Designing a nanobody against a Desulfurellales thioesterase superfamily protein

An arginine on an exposed beta strand marked this site on a thioesterase superfamily protein from Desulfurellales. It shared the surface with glutamates, a tyrosine and a loop isoleucine. All structures and binding effects here were predicted by a model, and experiments might show something different.

Target sequence: MAELAYKTKIYYDDTDAGGVVYYANYLKLYERAKQEFFLMKGCNLFRLHYDGIYLIVKEVRANYIKSLRLGEEALVFVDVKKIKKASIELYFQIKVKDELRAEAEILSVAVDTNSRIVKLPDCVSKLLT

Starting nanobody: QVQLQESGGGLVQPGGSLRLSCAASGFSISDDFMYWVRQAPEKGLEWVSTILPGGGSAYYKDSVKGRFTVSRDNAKNTLYLQMNSLKPEDAAQYYCARSKPIIFSGSSFSYRGQGTQVTVSS

This is the structural model for those sequences.
């Protein structure tokens, strides 16, 4: 079940001259939501980073349904789609109120400081339980 | 050629149930995000539910959560929407839709069938 992990107002620096969010800026919203989601679950990705474990985005599959506009409140929901030994796939929705505006599947892989694939940290792998 | 054909609409009383079907041809419904959307008179298309590729995890508009269930039969290449506890607010033309990821522009519900009418007596 998707959980609200991050919310923000859409500000001028998120938008183009027409007052809508550039498609690339959606990735910032997803990334912030990912970090907040893990924090909510007791998994501090910032600390893992300094411990030499990185959760690197490998694939993004995104759909843009309806524009996010200046002044709207964007609500970013996260659900765990799939967990493997070294990878996690998350599903994201961006809503304004109850209206779906965008969604994405993002596959992330755990790597060490030498960019070698490693087992997911336990705090990440336990999220399916 | 790609086609989606919705069926199963009709007239029901408040609290009643309907099961909508969407027969797909020209592509596999398991390969894409699939949607149920609806349109009331003089309104735009409203998102109702998403079912994810591959696995069949599903997500719903809050106002229908717990009442509507989307499912997929890959062998029949058919998408379903079970609608329970129907309310007058649910009356609309219902469409199944697909979306293709497009790097340069937002996707839309442009790939949809002709729809099936759901009418809920007040």

Numbering ran sequentially along each chain, with no antibody scheme. In the starting binder's CDR1, D32 formed a salt bridge with target R61, while F33 and Y35 lay against the strands. CDR2 met target Y91, the framework reached target K95, D98 and L100, and CDR3 rested on target I65. Every swap was made in the binder, starting from the best design so far, the incumbent.

1. The first round combined D32K, Y35Q, Y59L and S108D. D32 had paired with target R61, Y35 had hydrogen-bonded to target N63 and E103, Y59 had bonded to target D79, and S108 had grazed target Y64. Computed binding went down sharply, and the model could not place the binder reliably. Lysine facing arginine and the loss of both tyrosines were plausible causes, though none was isolated.

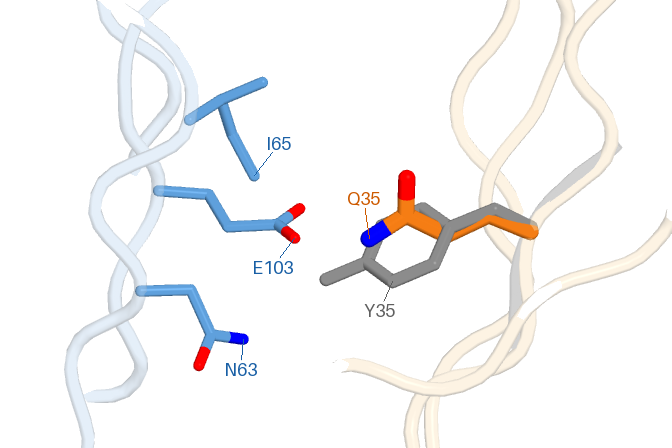
Y35Q overlaid on the earlier pose near target N63, I65 and E103, with the old side chain gray, the new one orange and target residues blue. Throughout, dashed lines are the polar contacts of just the one model drawn; a bond that most other predictions lack is treated as absent in the text.

2. Next came F33L and S107M. F33 had spread across target R61, N63, Y91, E103 and E105, whereas S107 in CDR3 had only brushed target I65. The variant ranked far lower, with no dependable binding geometry. Losing the broad ring seemed the likelier cause.

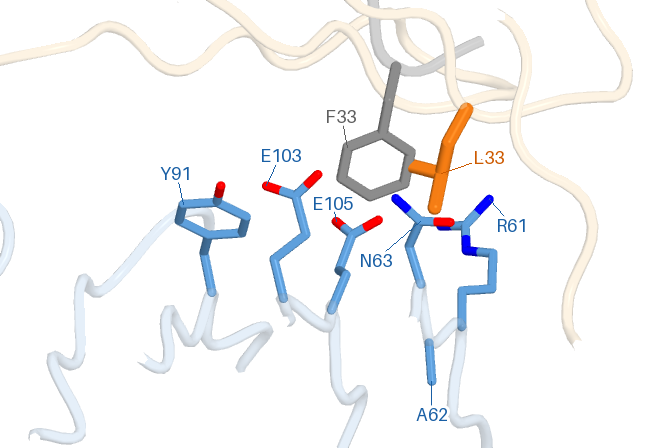
F33L among target R61, N63, Y91, E103 and E105.

3. Y35H, Y59S, P101L and S107A went in together. Besides hydrogen-bonding, Y35 had leaned on target E103, and Y59 on target A2, D79 and Y91; the CDR3 pair had touched little. By the model, this design was much less likely to bind, and its placement was uncertain. Shorter side chains probably could not reach the tyrosines' partners.

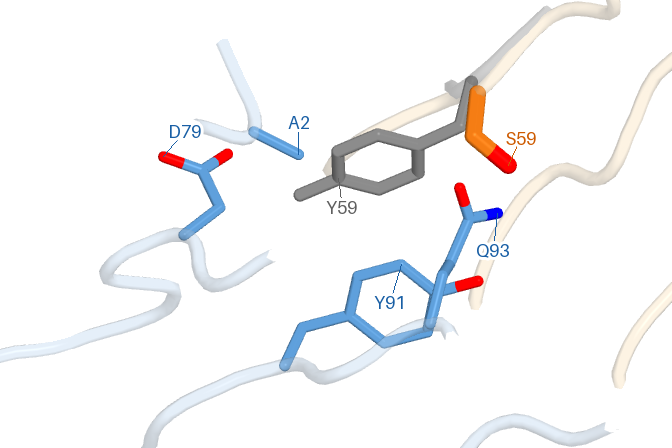
Y59S overlaid on the earlier pose near target A2, D79 and Y91.

4. F104G and F109Y changed CDR3, where F104 had lacked a steady partner and F109 had rested on target I65. Computed binding went up, making this the incumbent. Y109 stayed against that isoleucine, and G104 skimmed target S67. These contacts did not explain the gain, though shedding an idle ring may have let the loop settle.

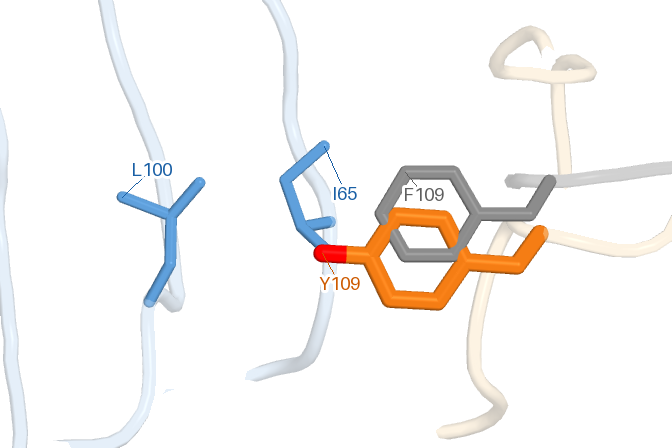
F109Y beside target I65 and L100.

5. G106P alone replaced a CDR3 glycine that had lightly touched target I65 and K66. The ranking was essentially unchanged, so the incumbent stayed. Proline made only glancing contact with target Y64, I65 and S67, apparently too little to matter.

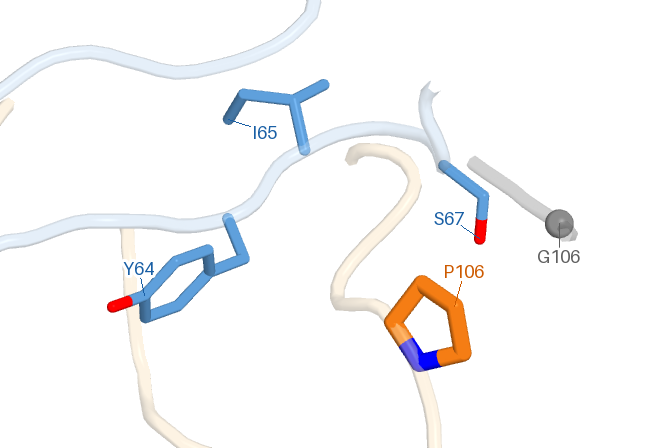
G106P near target Y64, I65 and S67, with the old binder overlaid on the new pose.

6. This round tried F33Y, S99E, G104T and S105V. F33 had covered the target's R61 and E103 patch, S99 had grazed target N63 and I65, and the others had skimmed the loop around target S67. The result was a far poorer predicted binder that the model could not confidently position. An added hydroxyl or negative charge near the target's glutamates might have been responsible.

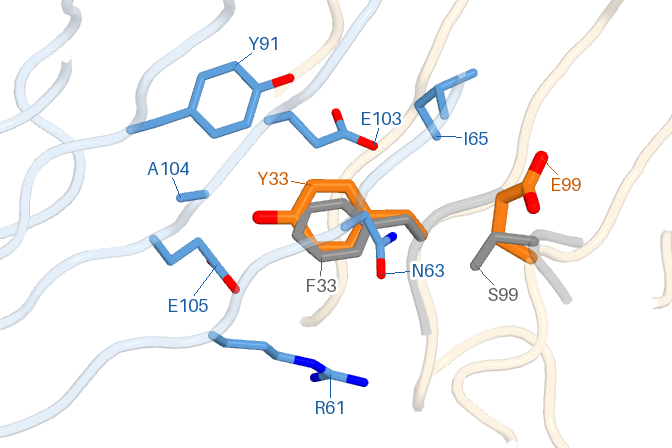
F33Y and S99E overlaid on the earlier pose near target R61, N63, I65 and E103.

7. S99L swapped the CDR3 serine that had scarcely reached target N63 and I65. It ranked higher and was carried forward. Leucine sat against both residues, probably filling space that serine left empty. Binder S107 also gained a backbone hydrogen bond with target Y64, although target I65 lost its contact with binder Y35 and its backbone bond to binder S108.

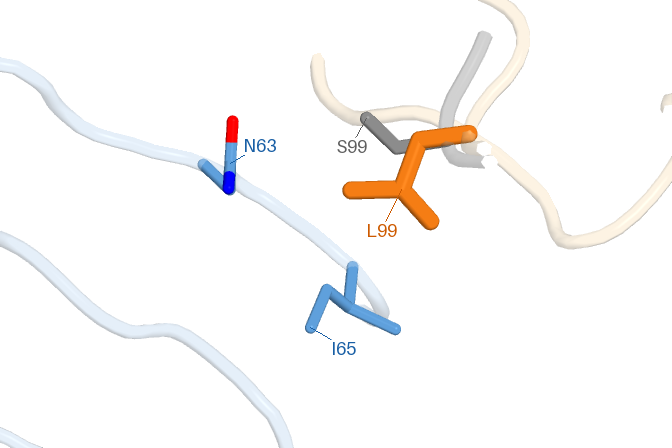
S99L beside target N63 and I65.

8. F33T, L52I, S105V and G106I followed. F33 had lain on target R61, E103 and E105, and L52 in CDR2 on target K81 and Y91; S105 and G106 had brushed target S67 and Y64, respectively. Computed binding fell steeply, leaving no trustworthy pose. Every new side chain branched close to the backbone, which may have fitted poorly, and threonine offered much less surface than phenylalanine.

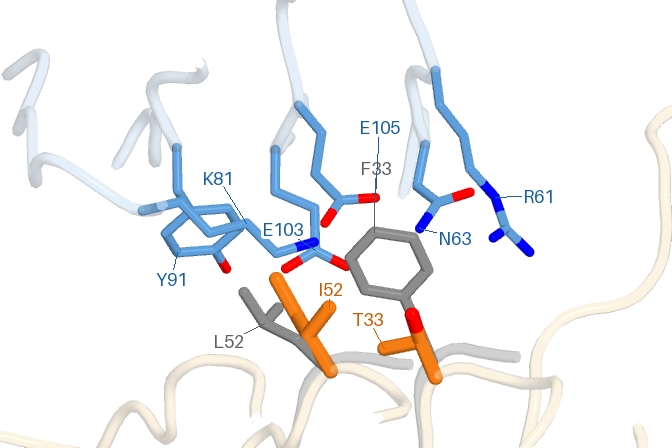
F33T and L52I overlaid on the earlier pose near target R61, K81, Y91 and E103.

9. D31Q, S105R, G106P and S108E were combined. D31's backbone had bonded to target R61, S105 and G106 had grazed target S67 and Y64, and S108 had no steady contact. This was a better predicted binder and became the incumbent. Q31 kept the backbone bond, while R105 found no regular partner. P106 nestled against target I65, K66 and S67, E108 bonded backbone to backbone with target I65, and binder Y35 regained that isoleucine. Proline alone had been neutral earlier, so any benefit from stiffening the loop probably depended on L99 or the accompanying swaps.

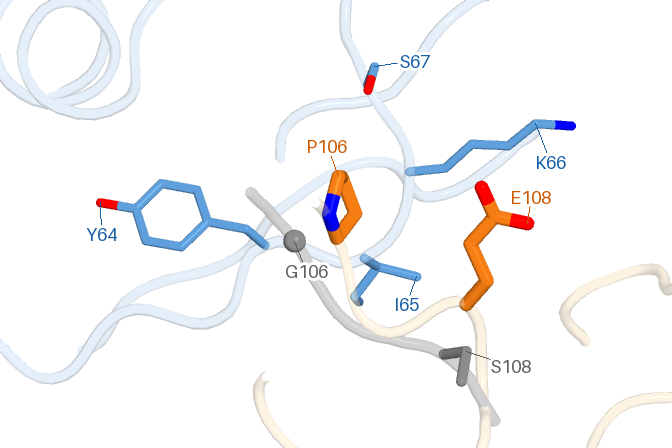
G106P and S108E along target Y64, I65, K66 and S67.

10. L52E put a carboxylate where leucine had pressed against target K81 and Y91. The design became far less likely to bind, by the model, and no reliable complex emerged. Despite the nearby lysine's charge, this spot seemed to favor nonpolar contact with its hydrocarbon stem and the tyrosine ring.

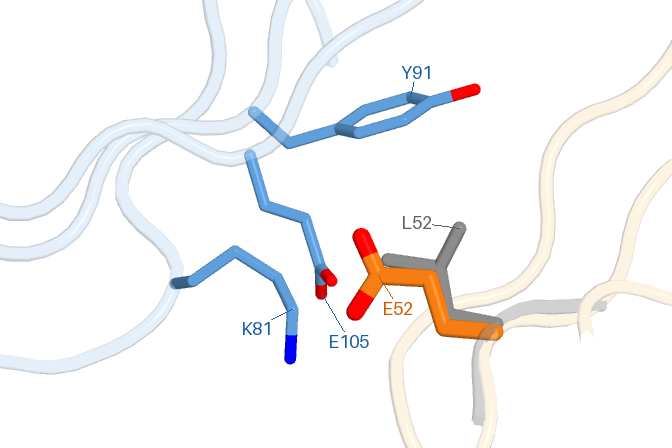
L52E overlaid on the earlier pose near target K81, Y91 and E105.

11. The swaps here were F33I, Y59M, L99H and P106I. The old residues had sat against the target around R61, D79, N63 and K66, respectively. The variant ranked far below the incumbent and had no convincing placement. Disturbing all three CDRs together probably removed too much fitted surface, but no single swap could be blamed.

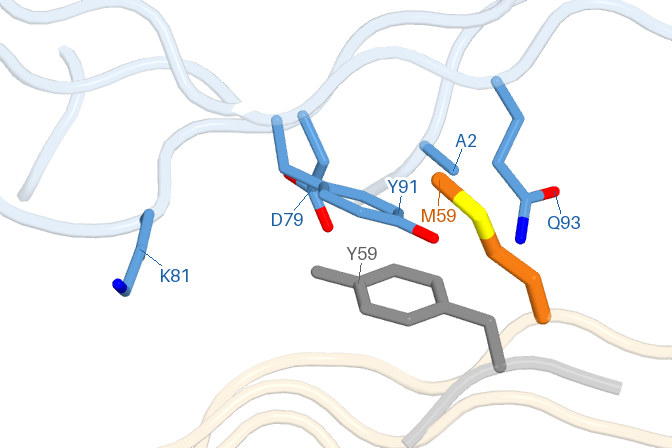
Y59M near target A2, D79 and Y91.

12. Q31N, L99V, I103Y and S107N came next. The backbones of Q31 and S107 had bonded to target R61 and Y64, L99 had covered target N63 and I65, and I103 had no steady partner. Computed binding went down. Both bonds disappeared, V99 made only faint contact, and Y103 remained unengaged. Binder P53 and P106 gained contacts, but binder E108 approached the like-charged target E99. Valine's shorter reach and the lost bonds were plausible contributors.

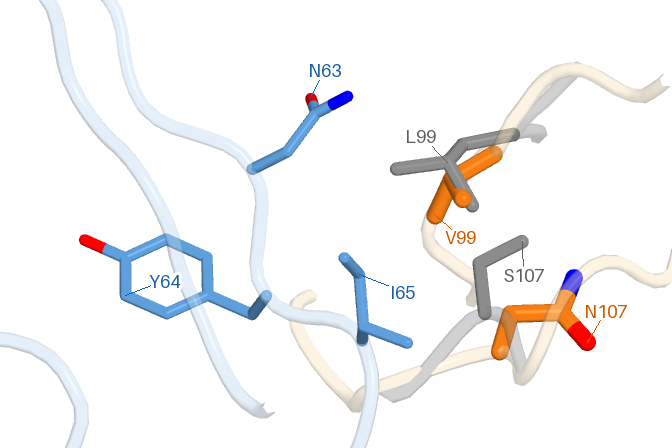
L99V and S107N beside target N63, Y64 and I65.

13. L52F and P53L altered CDR2, where L52 had met target K81 and Y91 and P53 had grazed target R61 and E105. This made a much poorer predicted binder. F52 lay against target Y91, E103 and E105, and binder S57 bonded to target K81. However, binder F33 lost target E105 and binder D32 lost its salt bridge, suggesting that the added bulk displaced CDR1.

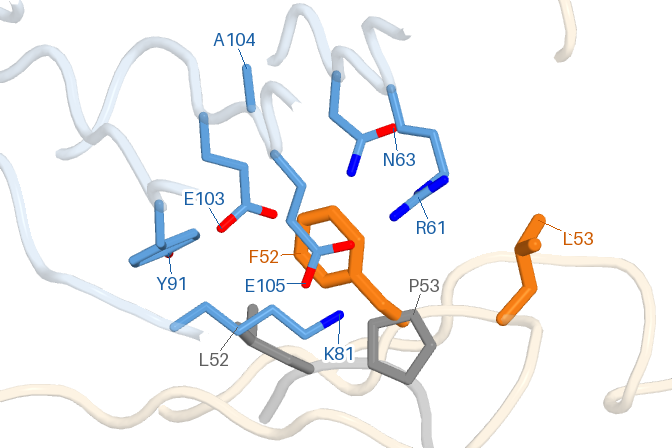
L52F and P53L among target R61, K81, Y91, E103 and E105.

14. F33Q was paired with L99I. F33 had spanned target R61, N63, E103 and E105, and L99 had leaned on target N63 and I65. The model rated binding far less likely and settled on no clear arrangement. A flexible amide was probably a poor substitute for the ring, though isoleucine's different branching may also have mattered.

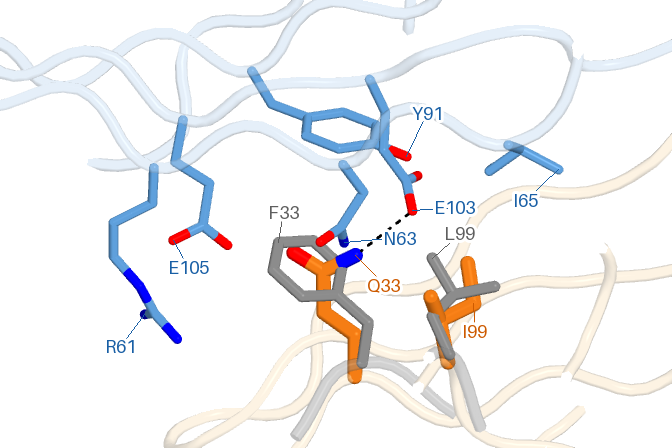
F33Q and L99I near target R61, N63, I65 and E103.

15. F33L was then tried alone, replacing the ring over target R61, N63, E103 and E105. Computed binding dropped a long way. Leucine held only target E103, binder D32 lost its salt bridge, and binder Y35 and P106 slipped from target I65 and S67, respectively. Hydrophobicity alone was apparently insufficient: the flat ring seemed to seat the surrounding interface too.

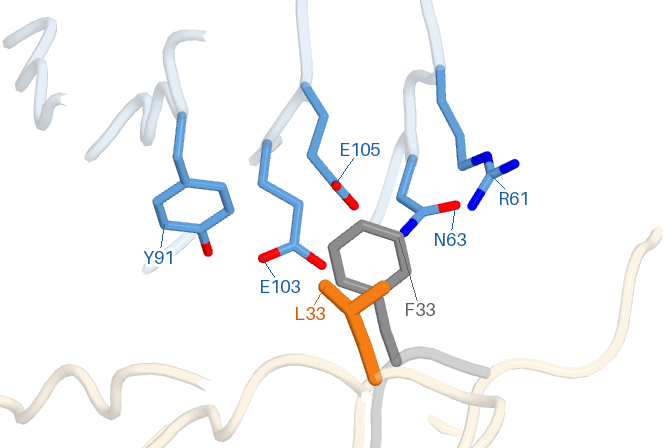
F33L against target R61, N63, Y91, E103 and E105.

16. S57G and P106L replaced a CDR2 serine that had brushed target K81 and the proline lying on target I65, K66 and S67. The design ranked lower. Neither new residue kept a steady contact, perhaps because proline's rigidity had held CDR3 against the target, although the glycine could have contributed.

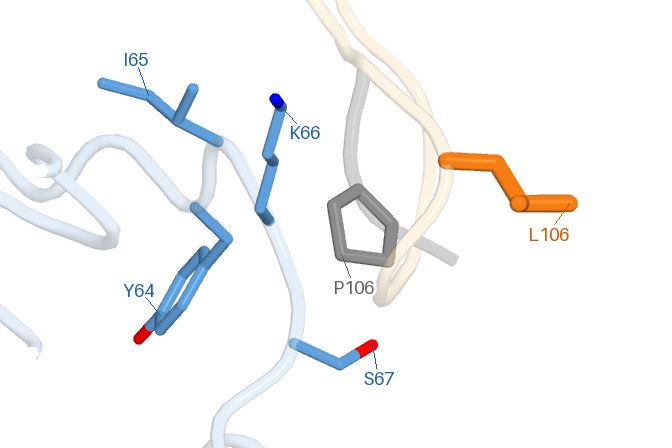
P106L near target Y64, I65, K66 and S67.

17. F33I came with S57Q. F33 had covered the target's R61 and E103 patch, and S57 had just reached target K81. By the model, the variant was less likely to bind. Q57 hydrogen-bonded to target D79 and the backbone of target V80, and binder S63 bonded to target D98. Yet I33 only skimmed the strands, binder D32 lost its salt bridge, and binder Y35 lost target N63 and I65. The new bonds may have partly offset the missing ring.

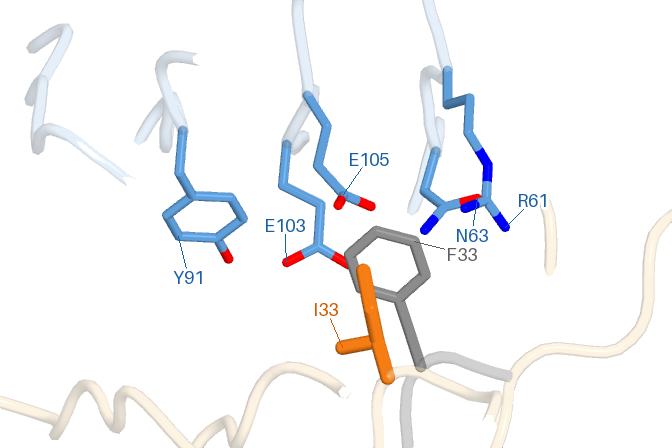
F33I among target R61, N63, Y91, E103 and E105.

The best design overall came from round 9 and carried D31Q, S99L, F104G, S105R, G106P, S108E and F109Y. It ranked far higher than the start, with a moderately confident predicted interface.

Final nanobody: QVQLQESGGGLVQPGGSLRLSCAASGFSISQDFMYWVRQAPEKGLEWVSTILPGGGSAYYKDSVKGRFTVSRDNAKNTLYLQMNSLKPEDAAQYYCARLKPIIGRPSEYSYRGQGTQVTVSS

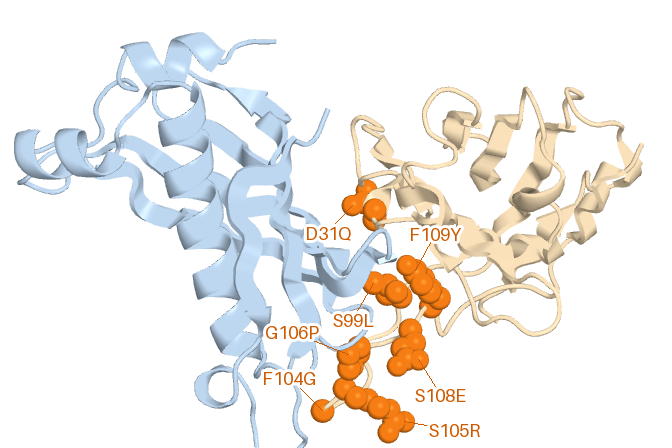
The final complex, with the target pale blue, the binder pale orange and side chains that differ from the start as orange spheres.

The predictions favored a binder with phenylalanine at 33, lying over target R61, N63, E103 and E105, and leucine at 52 against target K81 and Y91. Single swaps supported both choices. Binder D32, Y35 and Y59 supplied a salt bridge and hydrogen bonds around that core, though they were only ever changed in groups.

The predicted gains centered on CDR3, around target I65. Leucine at binder position 99 had the clearest support, while P106, Y109 and the backbone bonds from 107 and 108 belonged to the favored arrangement without being shown to help individually. By the model, the things to avoid were replacing F33, putting an acid or extra bulk around 52, and trading away the salt bridge to target R61 for new contacts at the edge.